A tryptophan sits among the hydrophobic side chains of a helix in the target, a response regulator from a Bacteroidota bacterium. Aspartates lie toward one end of this patch and a lysine toward the other. The binder is a helical miniprotein of 63 residues. All structures and binding effects described here come from computation, not from experiment.

Target sequence: MKHKLVLLVDDDADNNFVNAWILKKEFAEEVEAKQSAQEAIEYLRQRSNLRLELPSVIFLDIRMPIMDGFAFLDEFEKLSSHVKENCKIVMLSSSFDKSDYNRAMDNSHVVKYINKPLTPEALNDIK

Starting binder: MTPKELKDNFLKAYDSGKYKNFEDATAKFRELFLKFADENPELADKALAYLFNEVMKELRARQ

Predicted complex (target, then binder):
């Protein structure tokens, strides 16, 4: 059964394109993409305030300019409990870094850490 | 057509001046990619994602 809405957060439009293509196959009905962490936080805040459908999964790139994936997590924590209870976070990385992995997986909202590119196999255990 | 042939043909067309600019070439390759993926369902998604990223890497290098 597909997720109704998921969110991609990656400053690279090419990554967003190919990852959206992967996700739309069997994982998600709709995919929203944002090219900055700030836009993604504002998107979540706005949808919650308007009582619109929230993305059930957020695919969050670690390395982004200005506000990186970890700074996103700090801002995400400040959002309403409604957002935090309904949105799971999957961290994306271009290369493995043990320190990044440990830091990501210590966050209670982060359910998985995946090396890019996103693949259907990596999605199998995300409910 | 193989993934290598798609890549080589697209980049040759770019080098010959077929596309107005990087943005135009990117948009056209996205269209070609989706069509190629639809026409080749037997190819693994990981291989297709790799193809897309390699073409975009080559295209950026030409800017």
């Amino acid at each position: 059964m597909k997720h109704k809405l998921v969110l991609l957060v990656d400053d690279d439009a090419d990554n967003n394109f190919v990852n959206a293509w992967i996700l739309k196959k069997e994982f998600a009905e709709e995919v929203e993409a944002k090219q900055s962490a700030q836009e993604a936080i504002e998107y979540l805040r706005q949808r919650s305030n308007l009582r619109l459908e929230l993305p059930s999964v957020i695919f969050l790139d670690i390395r982004m300019p200005i506000m990186d994936g970890f700074a996103f997590l700090d801002e995400f924590e400040k959002l309403s409990s409604h957002v935090k209870e309904n949105c799971k976070i999957v961290m994306l990385s271009s290369s493995f870094d043990k320190s990044d992995y440990n830091r990501a997986m210590d966050n209670s909202h982060v359910v998985k850490y995946i090396n890019k590119p996103l693949t259907p196999e990596a999605l199998n255990d995300i409910k | 057509m193989t993934p290598k042939e798609l890549k080589d043909n697209f980049l040759k067309a770019y080098d010959s001046g077929k596309y107005k600019n990087f943005e135009d070439a990117t948009a056209k390759f996205r269209e070609l990619f989706l069509k190629f993926a639809d026409e080749n369902p037997e190819l693994a998604d990981k291989a297709l994602a790799y193809l897309f990223n390699e073409v975009m890497k080559e295209l950026r290098a030409r800017q």

Each mutant is made from, and compared with, the working design, meaning the best one so far. All changes are in the binder.

## Position 33

What does Phe33→Trp do in the binder's second helix? Predicted binding stays about level. Either ring packs against target Phe17 and Trp21, so the larger one finds no new partner. Binder Ala49 picks up target Pro117, but the working design keeps Phe33.

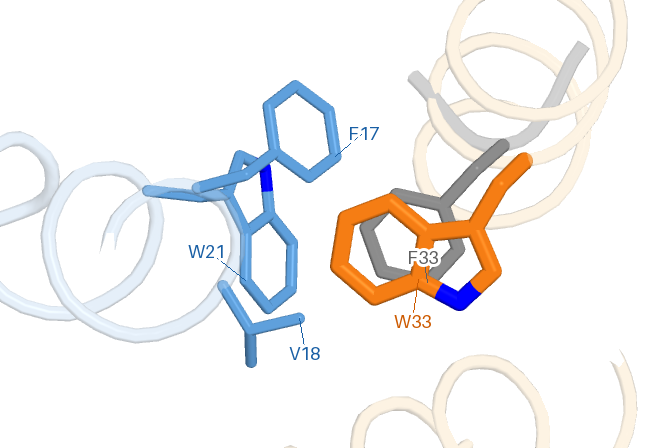
Phe33→Trp beside Phe17, Val18 and Trp21, with the old side chain gray, the new one orange and target residues blue. Only one of the repeated predictions is pictured each time, with dashes for its possible hydrogen bonds; a bond that most other predictions lack is treated as absent in the text.

## Position 30

How does Arg30→His fare in the same helix? It is a poorer predicted binder. Arginine forms a salt bridge with target Asp14, hydrogen-bonds to the Ala13 backbone and lies against Phe17. Histidine keeps the Phe17 contact but offers only a hydrogen bond to Asp14, probably because it is shorter and mostly uncharged. Arg30 stays.

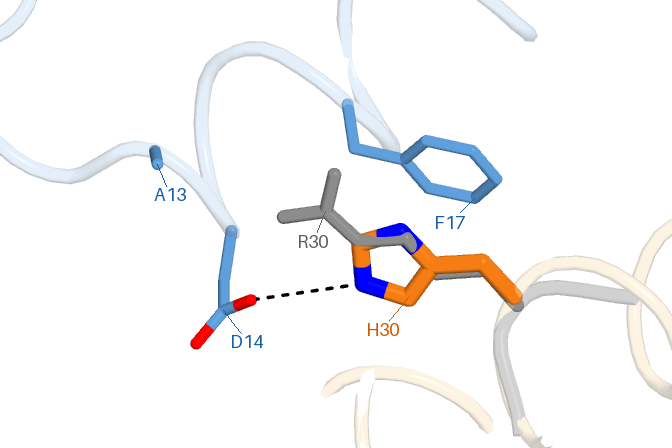
Arg30→His with target Ala13, Asp14 and Phe17.

## Position 30 again

And Arg30→Gly? It is predicted to destabilize the complex greatly, and no reliable binding arrangement emerges. Glycine has no side chain for target Asp14 or Phe17, and tends to loosen helices. Both replacements suggest that arginine's reach and charge matter.

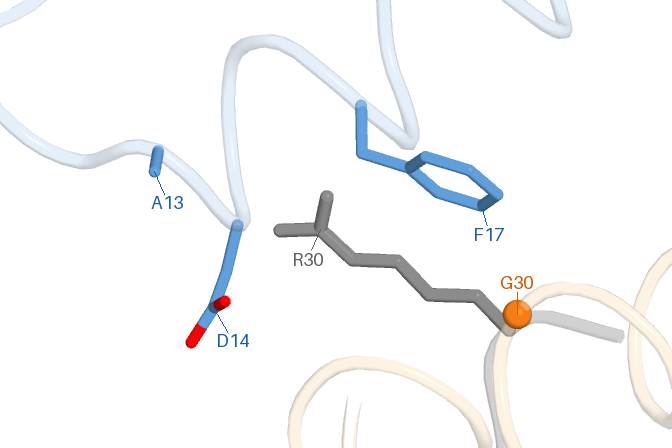
Arg30→Gly with target Ala13, Asp14 and Phe17.

## Position 34

What follows from Leu34→Phe? The mutant comes out far behind in the prediction. Leucine, on the second helix, nestles against target Phe17 and Trp21, whereas the mutant cannot be placed with confidence. A rigid ring may fit poorly there, so leucine remains.

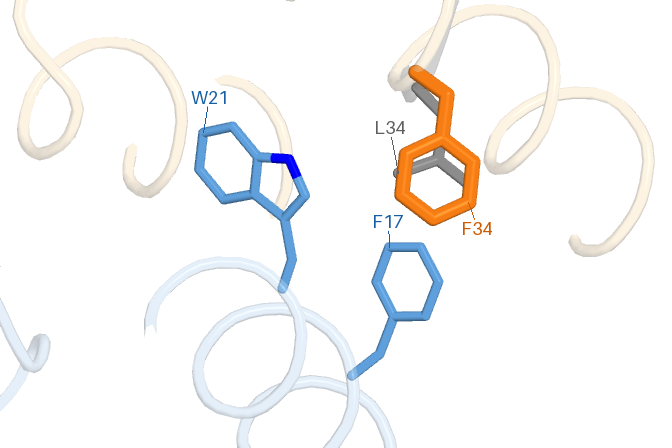
Leu34→Phe with target Phe17 and Trp21.

## Positions 52 and 56

What about Phe52→His + Met56→Tyr in the third helix? A much weaker binder is expected. Phe52 covers target Asp14, Phe17 and Val18, and Met56 touches Asp14; the mutant's placement is uncertain. A more polar ring at 52 or extra bulk at 56 could be responsible, and neither is kept.

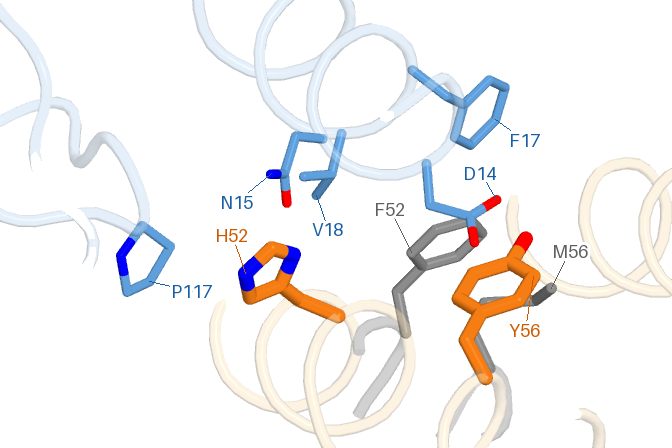
Phe52→His + Met56→Tyr, laid onto the earlier design's pose, with target Asp14, Asn15, Phe17, Val18 and Pro117.

## Position 56

What does Met56→Ile do? It is predicted to boost binding, and joins the working design. Both side chains rest against target Asp14, so the contacts do not explain the gain. The less flexible isoleucine may simply fit more snugly.

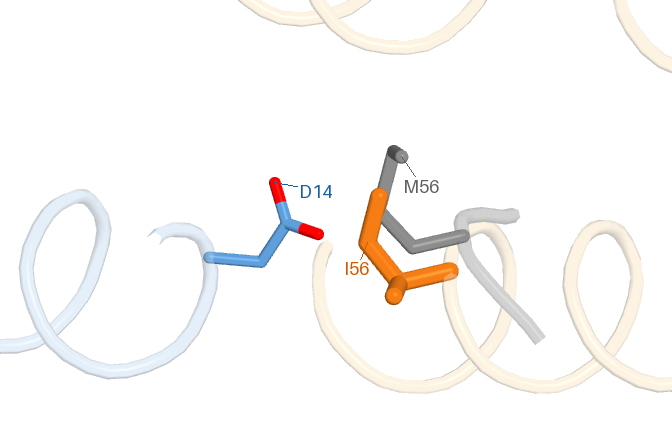
Met56→Ile with target Asp14.

## Positions 43 and 45

How does Leu43→Val + Asp45→Lys compare? The prediction is essentially a tie. Loop position 43 makes no lasting contact either way. On the third helix, Asp45 lies against target Trp21 and pairs with Lys25. Lys45 pairs with target Glu26 instead and adds Ile22 and Pro120 to its neighbors. Meanwhile binder Asp38 takes over target Lys25, and binder Tyr50 meets target Pro117. This edge seems to offer alternative charge pairings, but the working design is unchanged.

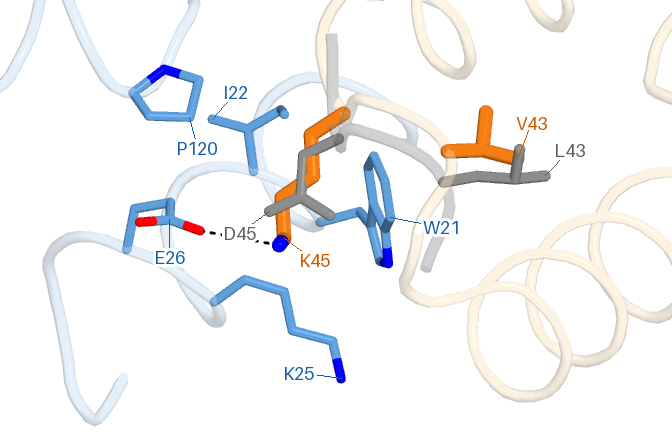
Leu43→Val + Asp45→Lys with target Trp21, Ile22, Lys25, Glu26 and Pro120.

## Position 26

What comes of Thr26→Ser in the second helix? The mutant is a better predicted binder, and Ser26 is carried forward. Both residues only graze target Asp14, and binder Arg60 actually loses its salt bridge to that aspartate. The contacts leave the gain unexplained.

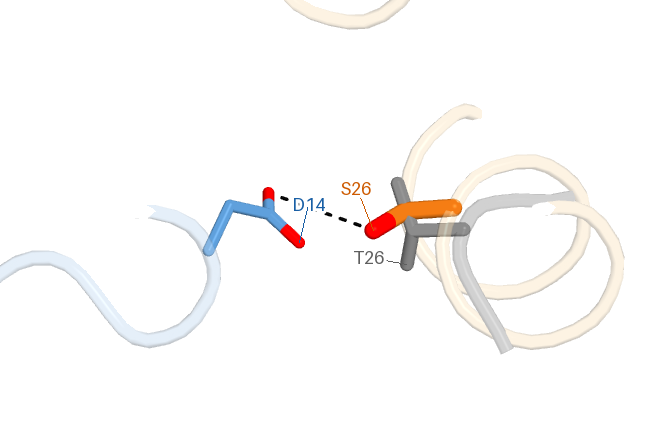
Thr26→Ser with target Asp14.

## Positions 33 and 48

What happens with Phe33→Trp + Leu48→Val? Predicted binding is sharply diminished, and the pair is dropped. Trp33 keeps target Phe17 and Trp21, while Val48, on the third helix, adds Val18 to leucine's Trp21 contact. However, binder Asp45 trades packing for a hydrogen bond with target Trp21, binder Ala49 loses target Ile22, and binder Phe52 loses target Asp14. Since Trp33 alone was neutral earlier, the shorter valine, or the combination, probably unsettles the helix.

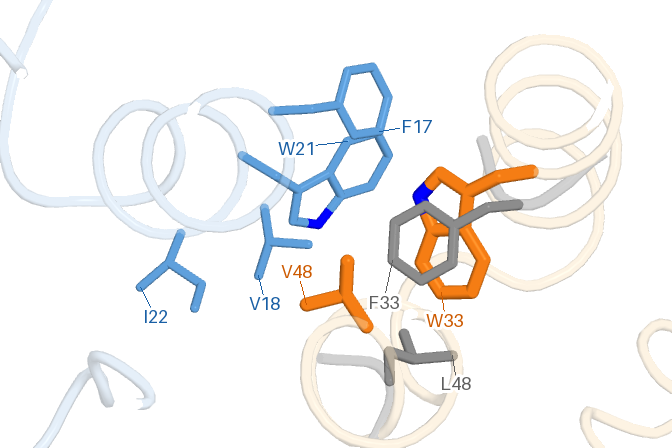
Phe33→Trp + Leu48→Val with target Phe17, Val18, Trp21 and Ile22.

## Position 37

What is the effect of Ala37→Glu in the second helix? Predicted binding hardly moves, so Ala37 stays. Alanine just brushes target Trp21, whereas glutamate packs against it, hydrogen-bonds to it and forms a salt bridge with Lys25. The cost of taking a charged group out of water may cancel these gains.

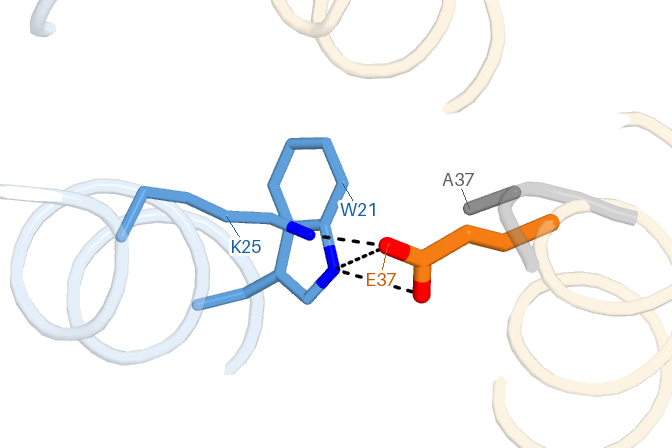
Ala37→Glu with target Trp21 and Lys25.

## Positions 27 and 43

Does Ala27→Leu + Leu43→Ile matter? It makes little predicted difference and is not adopted. Neither the second-helix position nor the loop position holds a steady contact with the target, before or after.

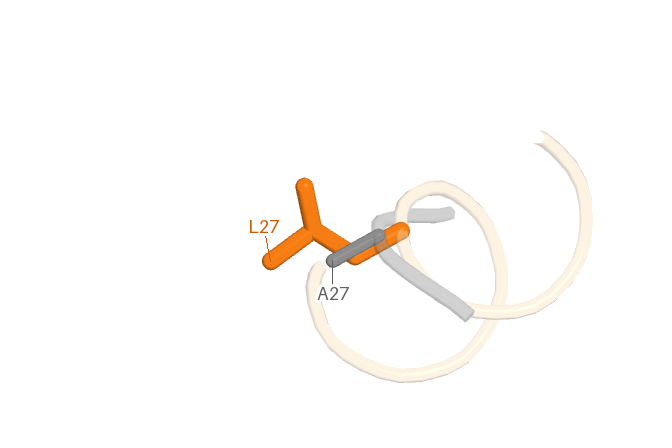
Ala27→Leu, with no target residue near enough to draw.

## Positions 48 and 52

How does Leu48→Phe + Phe52→Val perform? It is predicted to destabilize the complex severely. Leu48 meets target Trp21, and Phe52 spans Asp14, Phe17 and Val18, but the mutant has no dependable bound arrangement. Moving the ring one helical turn may crowd one spot and hollow out the other. Both originals remain.

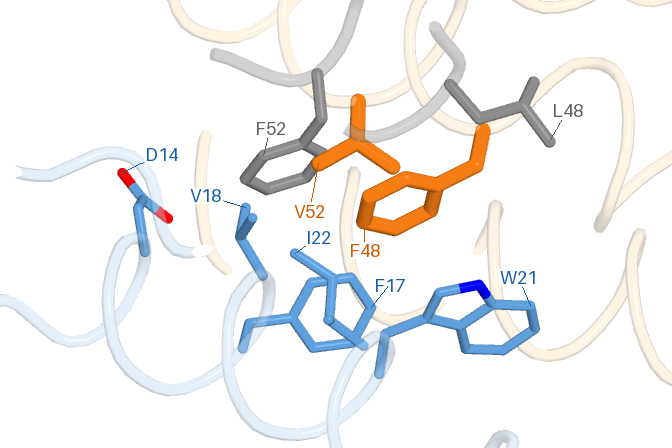
Leu48→Phe + Phe52→Val with target Asp14, Phe17, Val18, Trp21 and Ile22.

## Positions 33 and 34

Where does Phe33→Leu + Leu34→Val land? Far behind in the prediction, so it is set aside. Leu33 only skims target Phe17 and Trp21, which phenylalanine packs against, and position 34 shifts from Phe17 to Trp21. Binder Asp45 gains a hydrogen bond to target Trp21. Shrinking both side chains probably leaves the aromatic patch poorly covered, though their shares cannot be separated.

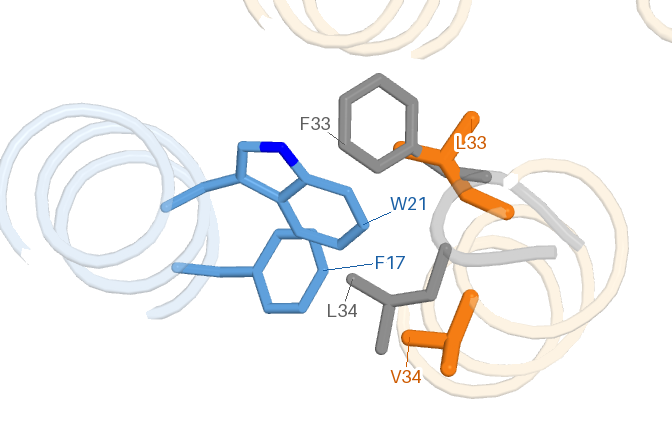
Phe33→Leu + Leu34→Val with target Phe17 and Trp21.

## Position 55

What about Val55→Ala in the third helix? Binding is expected to be much the same. Neither residue engages the target consistently, and the working design retains valine.

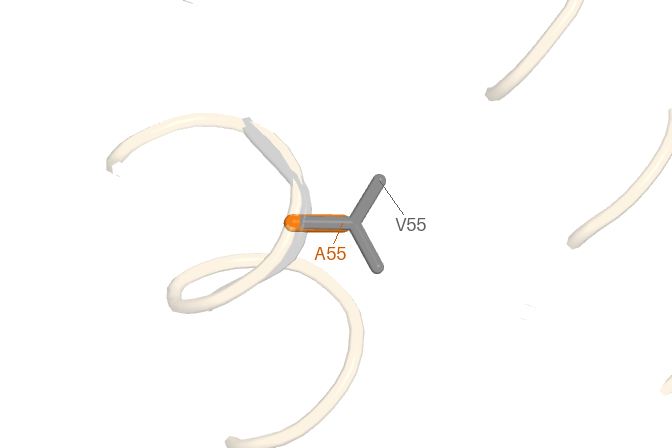
Val55→Ala, with no target residue near enough to draw.

## Position 60

How does Arg60→Lys compare? The two are about even in the prediction. Each reaches from the third helix to form a salt bridge with target Asp12, suggesting that either positive side chain serves. Arg60 stays.

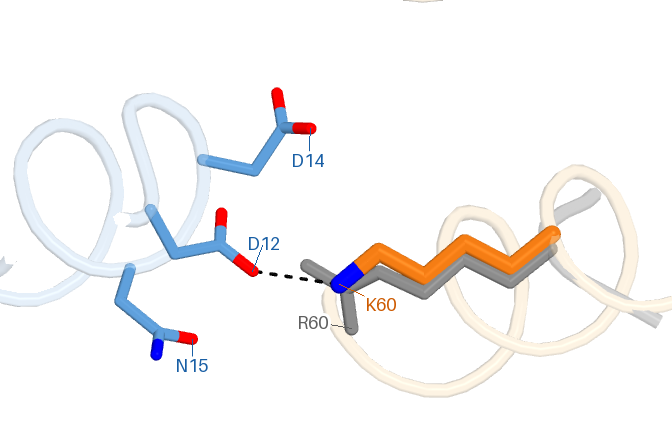
Arg60→Lys with target Asp12, Asp14 and Asn15.

## Positions 52 and 56 again

What does Phe52→Tyr + Ile56→Tyr bring? A far poorer predicted binder, which is discarded. Tyr52 keeps phenylalanine's contacts and hydrogen-bonds to target Asp14. Tyr56 still touches Asp14, and also packs against and hydrogen-bonds to Asp12. Added contacts do not account for a loss; crowding or partial burial of the aspartates might.

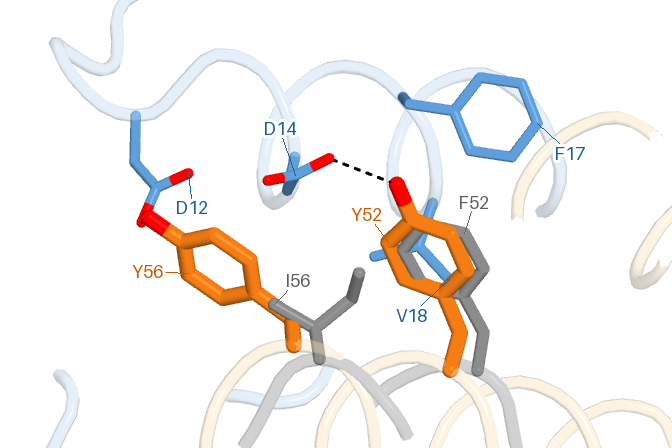
Phe52→Tyr + Ile56→Tyr with target Asp12, Asp14, Phe17 and Val18.

## Positions 52 and 53

What results from Phe52→Leu + Asn53→Asp? Binding is predicted to diminish greatly, with no convincing placement on the target. Leucine may not cover target Asp14, Phe17 and Val18 as the ring does. Aspartate also brings a charge where asparagine lightly touches the nonpolar target residues Val18 and Pro117. Either could contribute, and neither is retained.

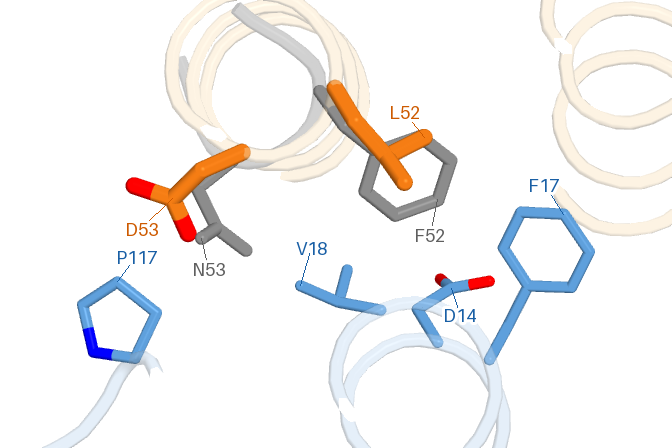
Phe52→Leu + Asn53→Asp with target Asp14, Phe17, Val18 and Pro117.

## Positions 43 and 49

What does Leu43→Val + Ala49→Val do? It is predicted to stabilize the complex, and both changes enter the working design. Position 43 still has no lasting target contact. On the third helix, Ala49 meets only target Ile22, while Val49 reaches Val18, Trp21, Ile22 and Pro117. Binder Asp45 also gains target Ile22. Filling this hydrophobic hollow is a plausible explanation, although neither change is tested alone.

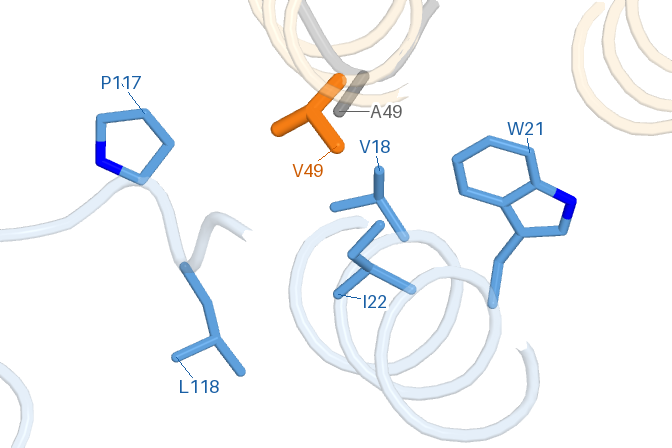
Ala49→Val with target Val18, Trp21, Ile22, Pro117 and Leu118.

## What the target favors

The best design carries Thr26→Ser + Leu43→Val + Ala49→Val + Met56→Ile. It is expected to be a much stronger binder than the start, and its interface is modelled with confidence.

Final binder: MTPKELKDNFLKAYDSGKYKNFEDASAKFRELFLKFADENPEVADKALVYLFNEVIKELRARQ

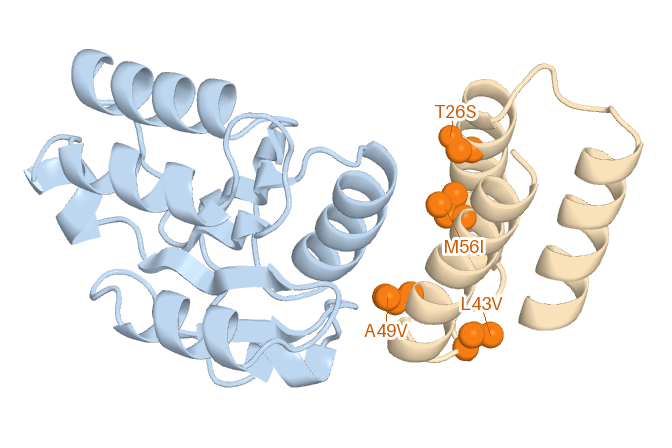
The final complex, with the target pale blue, the binder pale orange and side chains that differ from the start as orange spheres.

The predictions favor close hydrophobic cover for target Phe17, Val18, Trp21 and Ile22. The binder supplies it with aromatic rings at 33 and 52, leucines at 34 and 48, and valine at 49, with Tyr50 against target Pro117. Near the target's aspartates, they favor arginine at 30 for Asp14, isoleucine at 56, and arginine or lysine at 60 for Asp12. Serine is preferred to threonine at 26, for unclear reasons. The edge near target Lys25 appears more tolerant of different charges.

The predictions argue against shortening Arg30, putting a ring at 34, or shrinking 33 and 34 together. Every mutant that replaces Leu48 or Phe52 also falls far behind, though each carries a second change. Extra hydrogen bonds and salt bridges do not by themselves promise better predicted binding; on this target, the fit of the hydrophobic side chains seems to count for more.